Editing a nanobody against a bacterial sorting domain protein

The target, a bacterial secretion system C-terminal sorting domain-containing protein: MYQNYPNPFNPSTTLRYSIPKESVVKLKIYNLLGKEVASLVNNSQPAGVYKYSFDGSNLSSGIYFIYLQAGDFVQTRKMTLLK

The starting binder, a nanobody: EVQLVESGGGLVQAGGSLRLSCAASGFTGDILVTYWYRQAPGKEREWVAAIDSKGKTDYADSVKGRFTISRDNSKNTVYLQMNSLKPEDTAVYYCNVVEEGKNGDVRWYWGQGTQVTVSS

Backbone model:
């Protein structure tokens, strides 16, 4: 998973990842205190490169976690919303 | 080396109190947030409480008003004060610490857990 761009963001950012083979993908956003604030992907995806716009208009400024799971692979990155 | 040392679990009667501790050492980056989770036998791990680096806290609805998370920066230790304990609070309690890494990376550390048993 690539670093989101822009970062910091206001109010929108692009999330980008690639998967090398078909996998069940979960792409979720958590706030810093561990609460899920969005679920962007929760289905099987073929191999490829994916981009999603994430809109933080209804969220407070702060740190958020981007959680990506693709089969057995898990990666988490932080992003910063700065309004 | 990173170490998380949990303590304070035990057997207590319903209505009683316990204070759990999570002592952290060996971190080279800033700690962003500390969580408490719990897992009862045969159940999924459940988020209980959180405290961030600015002292902001949040709790699961099932423990609000009974549990208080706090931090002692001088000891680098996070506490969970558990009051008015119920048999349904019986679980293994886990400390989970998130350390800031480079370029948006974060590192997650789990303690080994401490058993809390609440008898009726």
């Amino acid at each position: 998973m690539y670093q989101n761009y822009p970062n910091p963001f206001n109010p929108s950012t692009t999330l980008r990842y690639s998967i090398p083979k078909e996998s069940v993908v979960k792409l979720k956003i958590y706030n810093l205190l561990g609460k899920e604030v969005a679920s962007l992907v929760n289905n099987s995806q073929p191999a490829g490169v994916y981009k999603y716009s994430f809109d933080g208009s209804n969220l407070s400024s702060g740190i958020y976690f981007i959680y990506l799971q693709a089969g057995d692979f898990v990666q988490t990155r932080k992003m910063t919303l700065l309004k | 080396e990173v170490q998380l040392v949990e303590s304070g679990g035990g057997l207590v009667q319903a209505g009683g109190s316990l204070r759990l501790s999570c002592a952290a050492s060996g971190f080279t980056g800033d700690i962003l947030v500390t969580y408490w989770y719990r897992q009862a036998p045969g159940k999924e791990r459940e988020w209980v409480a959180a405290i961030d680096s600015k002292g902001k806290t949040d709790y699961a609805d099932s423990v609000k008003g009974r549990f208080t998370i706090s931090r002692d920066n001088s000891k680098n230790t996070v506490y969970l004060q558990m009051n008015s304990l119920k048999p349904e609070d019986t679980a293994v309690y886990y400390c989970n610490v998130v350390e800031e890494g480079k370029n948006g990376d974060v590192r997650w550390y789990w303690g080994q857990g401490t058993q809390v048993t609440v008898s009726s």

The site comprised target loop residues Q3, L32, L33, G34 and K35, and strand residues I63, F65 and Q75 to K78. The binder's CDR1, CDR2 and framework W47 initially gathered around the L32 to K35 loop, while CDR3 lay against F65 and T76 to K78. Numbering is sequential along each chain, not by an antibody scheme, and both chains have an L32.

All structures and effects on binding described here were computed, and none was measured. Each variant was made from, and compared with, the best design up to that point, called the parent sequence. Edits always refer to binder residues.

1. The first variant carried D52N/E100L. In CDR2, D52 had rested against target L32, and in CDR3, E100 had formed a salt bridge with target K78. With these edits present, the binder's predicted hold loosened greatly, and the starting design remained the parent sequence. No reliable pose emerged. Leucine cannot pair with a lysine's charge, so the lost bridge was a plausible cause, though D52N could have contributed.

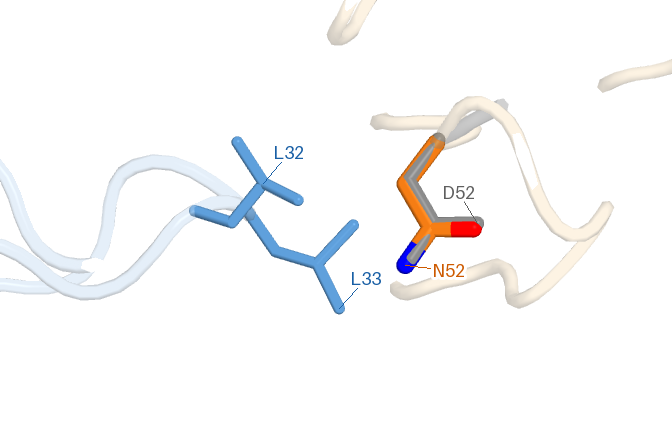
D52N laid onto the earlier design's pose near target L32 and L33, with the old side chain gray, the new one orange and target residues blue. Dashes in these pictures mark polar contacts in a single prediction; the description keeps to bonds found in a majority of the models.

2. S53Y changed a CDR2 serine that had made no lasting contact with the target. This variant was predicted to bind more strongly and became the parent sequence. Y53 lay against target L32 and I63. As the only edit, it could take the credit, and its ring probably covered hydrophobic surface that serine was too short to reach.

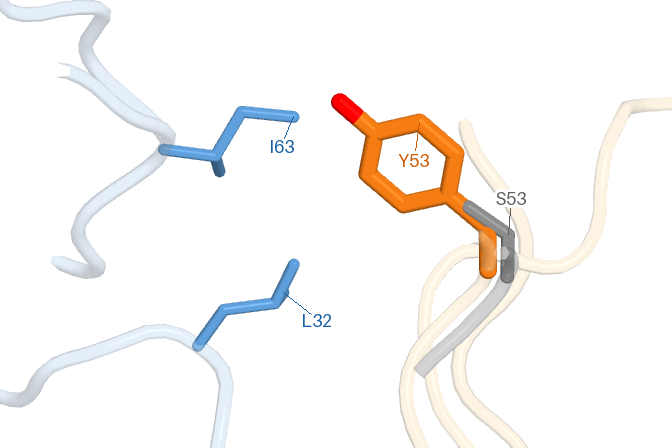
S53Y with target L32 and I63.

3. Next came K56R/E100D. K56 in CDR2 had leaned on target L33, and E100 had both packed against and paired with target K78. With these edits in place, the modelled binder appeared to outbind the parent sequence, and both were carried forward. R56 only grazed target L32 and L33, D100 kept the salt bridge, and the backbone of binder G104 gained a hydrogen bond to target Q3. The shorter acid may have settled CDR3 more favorably, but the two effects could not be separated.

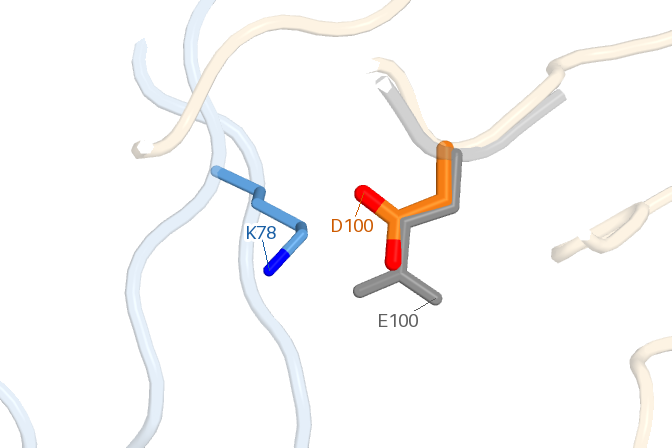
E100D with target K78.

4. V33Y/D58Y/N103Q touched all three CDRs. V33 had packed against target L32 and F65, D58 had met target L33 and paired with K35, and N103 had made a backbone hydrogen bond to target R77. On evaluation, this binder was predicted to bind far more weakly than the parent sequence, and it was dropped. It could not be placed with confidence. Crowding by tyrosine at 33 and loss of the charge pair at 58 were both reasonable suspects.

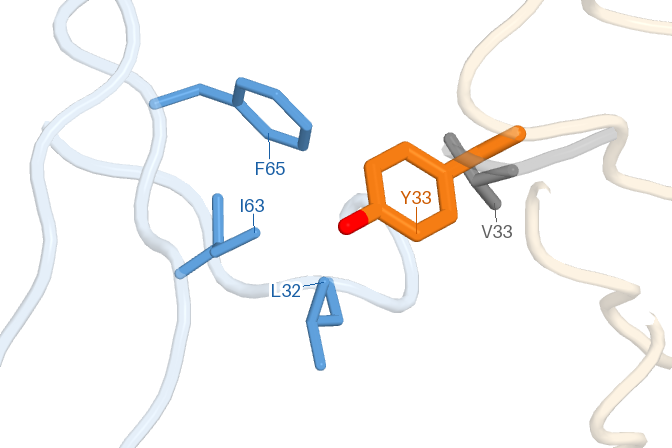
V33Y with target L32, I63 and F65.

5. In D52N/W108V, the original aspartate had touched target L32 and L33, and the CDR3 tryptophan had covered target F65 and T76. Predicted recognition was poorer than in the parent sequence, which was retained. N52 kept the aspartate's contacts, but V108 no longer reached the target. Binder G104 lost its bond to target Q3, although binder L32 gained contact with F65. Losing the large ring seemed the likelier cause. The survival of a pose with N52 also pointed toward E100L as the main trouble in variant 1.

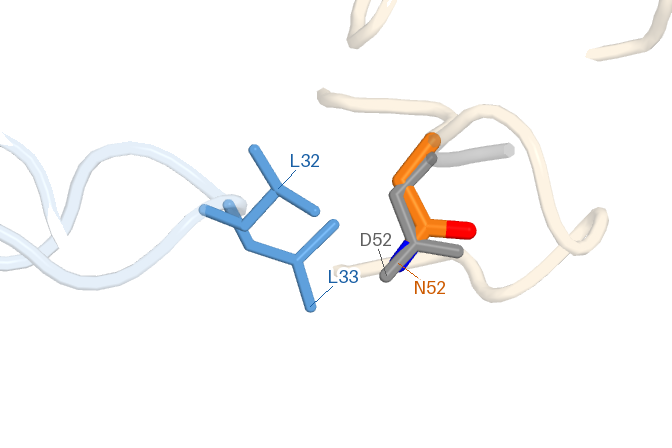
D52N with target L32 and L33.

6. This variant combined I51V/V98D/D105L. I51 in CDR2 had only brushed target L33, while in CDR3, V98 had packed against target F65 and D105 had formed a salt bridge with target R77. Given these edits, the computed hold on the target loosened sharply, and none was kept. The model found no convincing pose. Burying a carboxylate against a phenyl ring is costly, which made V98D a suspect, though it was not tested alone.

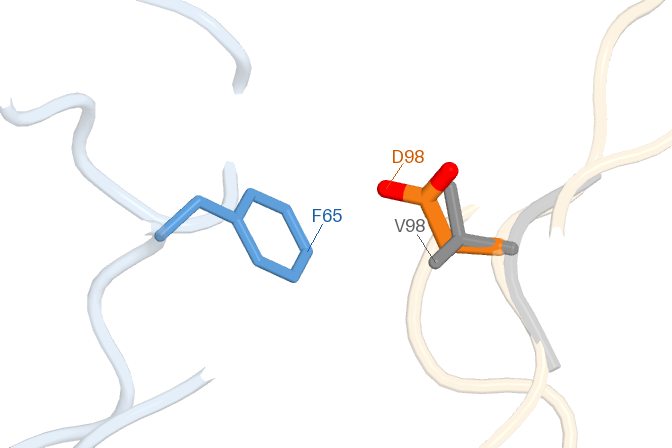
V98D laid onto the earlier design's pose, with target F65.

7. D105R/W108F replaced the acid paired with target R77 and the tryptophan lying on target F65 and T76. The variant was expected to bind more strongly and became the parent sequence. F108 kept contact with T76, and binder D100 now packed against target K78. R105, however, put a positive charge close to R77, which would ordinarily be unfavorable. The contacts did not readily explain the gain, but they suggested that the salt bridge at 105 was dispensable.

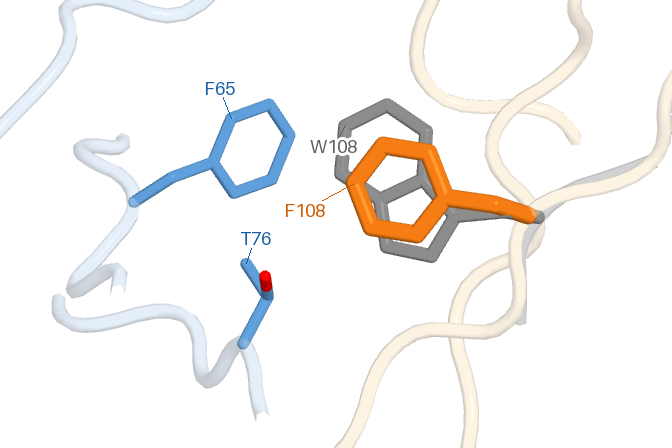
W108F with target F65 and T76.

8. N103D added a negative charge at a CDR3 position whose backbone had hydrogen-bonded to target R77. With it in place, the modelled binder appeared roughly to match the parent sequence, and the edit was not adopted. D103 made the same bond and no new salt bridge. A main-chain interaction would be expected to care little about so similar a side chain.

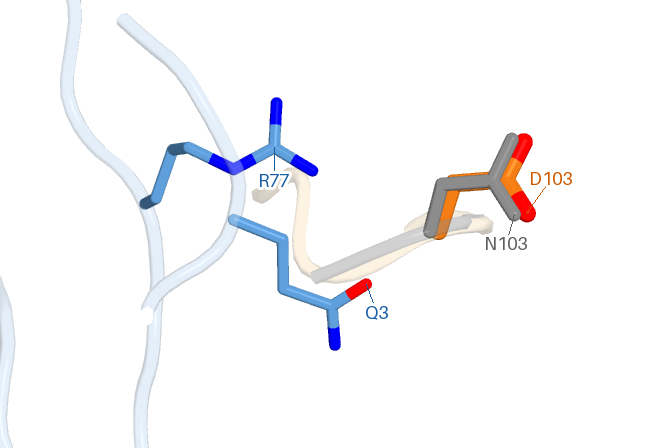
N103D with target Q3 and R77.

9. V33A/V98S/N103D joined that edit to changes at two valines. V33 had touched target L32 and F65, V98 had touched F65, and N103 had bonded to R77 through its backbone. This binder was computed to bind more strongly than the parent sequence, and all three edits were carried forward.

A33 only skimmed target L32, S98 still met F65, and D103 kept its bond. Binder V106 gained a main-chain hydrogen bond with target T76 and F108 reached F65, while G104 lost its bond to Q3. Since N103D alone had changed little, the smaller side chains at 33 and 98 may have let CDR3 seat more closely on the strand.

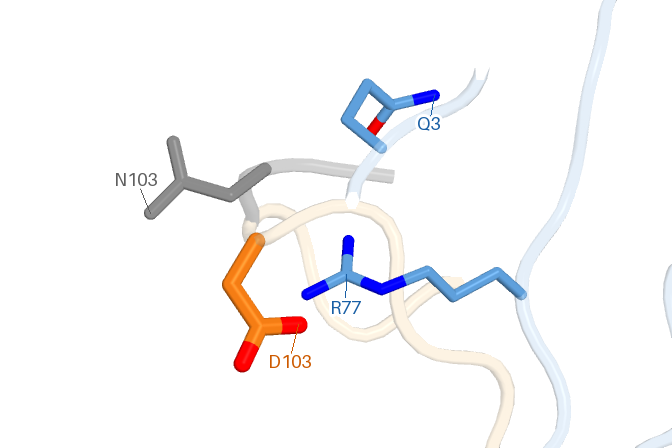
N103D with target Q3 and R77.

10. K102G removed a CDR3 lysine that had no persistent contact with the target. Predicted recognition was about equal to that of the parent sequence, which stayed unchanged. G102 made no contact either, so neither the lost charge nor the added flexibility seemed to matter much here.

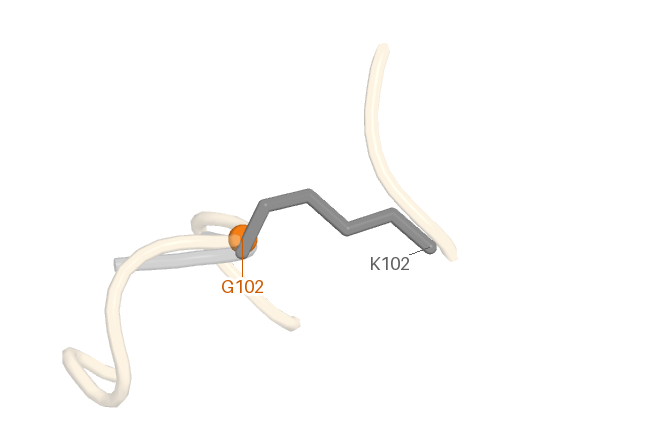
K102G, with no target residue close enough to be drawn.

11. The next variant was Y35S/R56W/F108P. Y35 in CDR1 had hydrogen-bonded to the backbone of target L32 and packed against L33 and G34. R56 had grazed target L32 and L33, and F108 had covered F65 and T76. With these edits present, the predicted hold slackened greatly, and the variant was discarded. S35 and W56 made only glancing contact with L33, and P108 had no stable contact. Removing aromatic rings from both parts of the interface probably accounted for much of the loss.

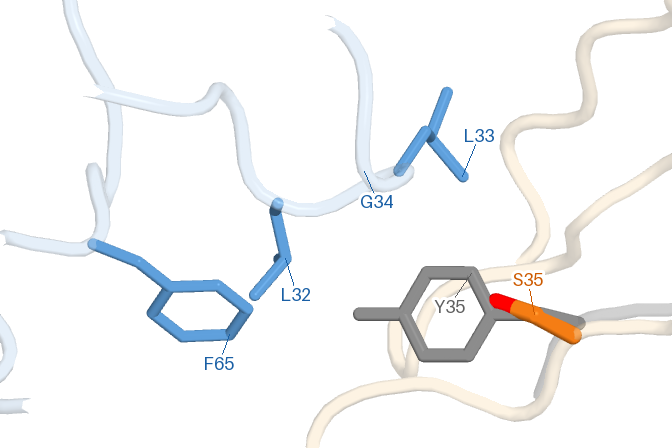
Y35S with target L32, L33, G34 and F65.

12. G55D/K102G altered a CDR2 and a CDR3 residue, neither of which had consistently touched the target. The variant was predicted to bind about as strongly as the parent sequence and was not taken up. Both new residues also stayed clear of the target, which likely explained the indifference.

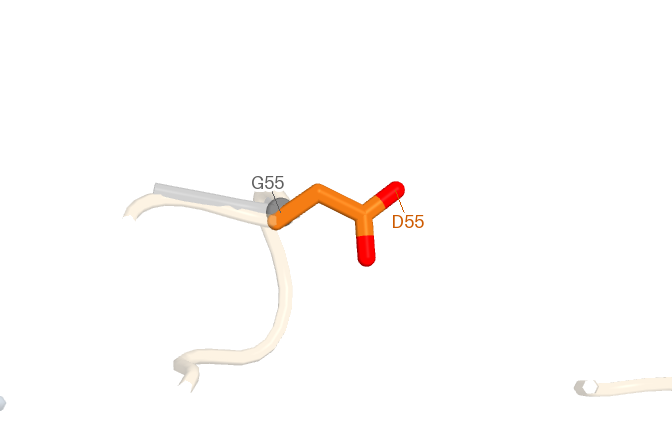
G55D, with no target residue near enough to be drawn.

13. In Y35E/A50V/D100E, the original tyrosine had held the target's L32 to G34 stretch, A50 in CDR2 had sat against target L33, and D100 had paired with target K78. With these edits in place, the modelled binder fell far short of the parent sequence and was set aside. No trustworthy pose was obtained. Glutamate at 100 had bridged to K78 in earlier designs, so suspicion fell mainly on the charge placed beside the target's leucines, or on crowding by V50.

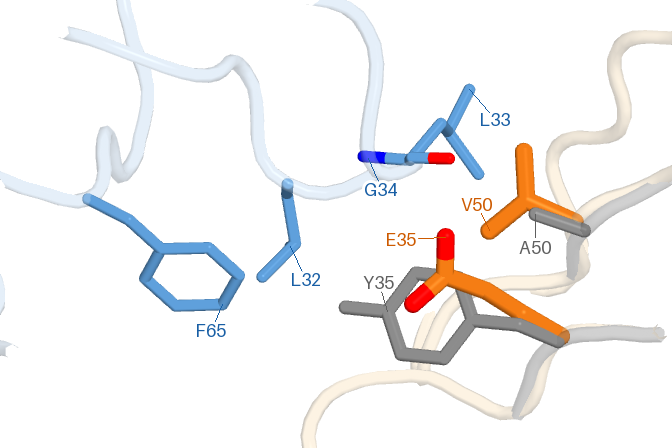
Y35E and A50V laid onto the earlier design's pose, with target L32, L33, G34 and F65.

14. Y35F/D58Q removed the hydroxyl from the tyrosine bonded to target L32's backbone and the charge from the aspartate paired with target K35. This binder was computed to bind much more weakly than the parent sequence, and neither edit was kept. F35 still packed against target L33 and G34, and Q58 against L33, but the hydrogen bond and salt bridge were gone. Packing alone was apparently insufficient, although the cost could not be divided between the two edits.

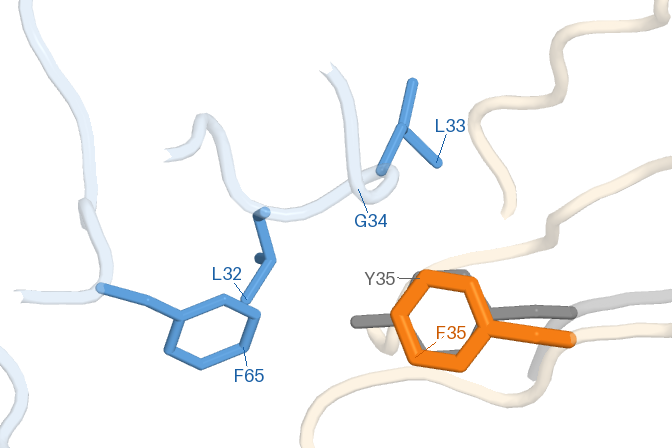
Y35F with target L32, L33, G34 and F65.

15. S98K/D100R put basic residues where serine had touched target F65 and aspartate had packed against and paired with target K78. Predicted recognition was far poorer than in the parent sequence, which stood. The pose was too uncertain to read. R100 would presumably repel K78, and K98 would force a long, charged side chain against a hydrophobic ring.

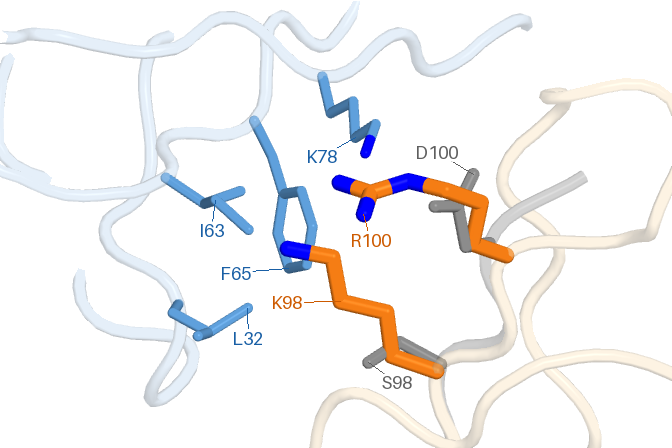
S98K and D100R laid onto the earlier design's pose, with target L32, I63, F65 and K78.

16. D58F/V106Q changed the acid that met target L33 and K35, along with a CDR3 valine that packed against target F65, T76 and K78 and shared a main-chain bond with T76. Given these edits, the expected hold loosened markedly, and both were rejected. No dependable pose was found. Phenylalanine could not pair with K35, and glutamine probably suited the strand surface less well than valine, whose branched shape also favors an extended backbone.

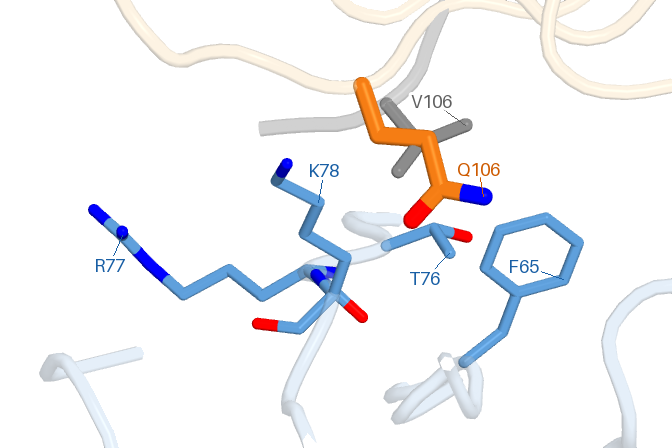
V106Q laid onto the earlier design's pose, with target F65, T76, R77 and K78.

17. L32F/S98G edited the binder's CDR1 leucine and a CDR3 serine, both of which had rested on target F65. The variant was predicted to bind far less strongly, so the parent sequence was kept. F32 touched target L32 as well as F65, while G98 lost contact. Glycine may have left a gap or loosened CDR3, or the larger ring may have disturbed the fit despite its added contact.

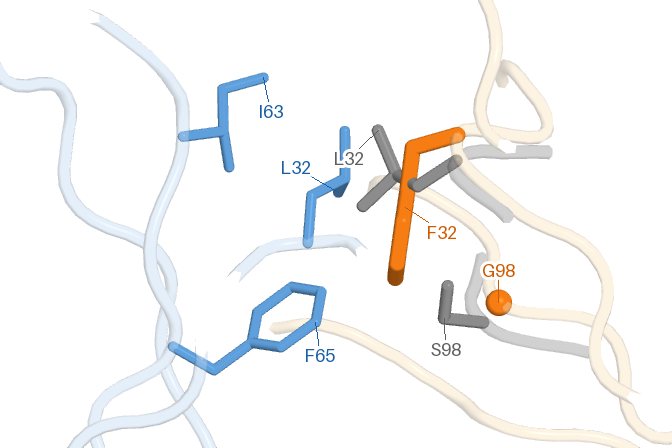
L32F and S98G with target L32, I63 and F65.

The best design overall was variant 9, which carried V33A/S53Y/K56R/V98S/E100D/N103D/D105R/W108F relative to the start. Its modelled interface was confident, and it was predicted to bind far better than the starting nanobody.

The final sequence: EVQLVESGGGLVQAGGSLRLSCAASGFTGDILATYWYRQAPGKEREWVAAIDYKGRTDYADSVKGRFTISRDNSKNTVYLQMNSLKPEDTAVYYCNVSEDGKDGRVRFYWGQGTQVTVSS

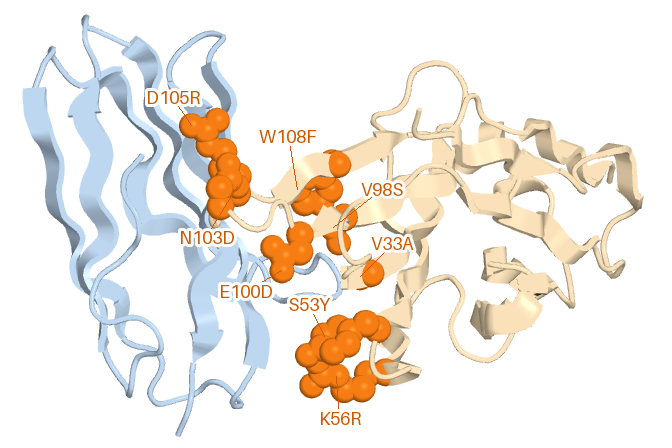
The whole final complex, with the target pale blue, the binder pale orange and side chains that differ from the start as orange spheres.

At the target's L32 to K35 loop, the predictions favored a combination of packing and polar anchors. Binder Y35 supplied both a ring and a hydrogen bond, and D58 supplied an acid for K35. Every variant that changed either fared far worse in the models, though always with other edits present. W47, never varied, bonded to the backbone of target L33, with A50 and D52 packed nearby. Tyrosine at 53, reaching target L32 and I63, was the only gain traced to a single edit.

Along the strands, the predictions favored an acid at binder 100 for target K78, valine at 106, an aromatic ring at 108, and CDR3 backbone bonds from 103, 104 and 106. Around target F65 they favored leucine at binder 32, with alanine at 33 and serine at 98 as a pair. Position 105 did not need an acid, and the edits tried at 55, 102 and 103 made little difference. The changes to avoid, judging from variants with several edits, were bulk at 33, charge or glycine at 98, loss of the ring at 108, loss of the hydroxyl at 35, and removal of the acids facing target K35 and K78.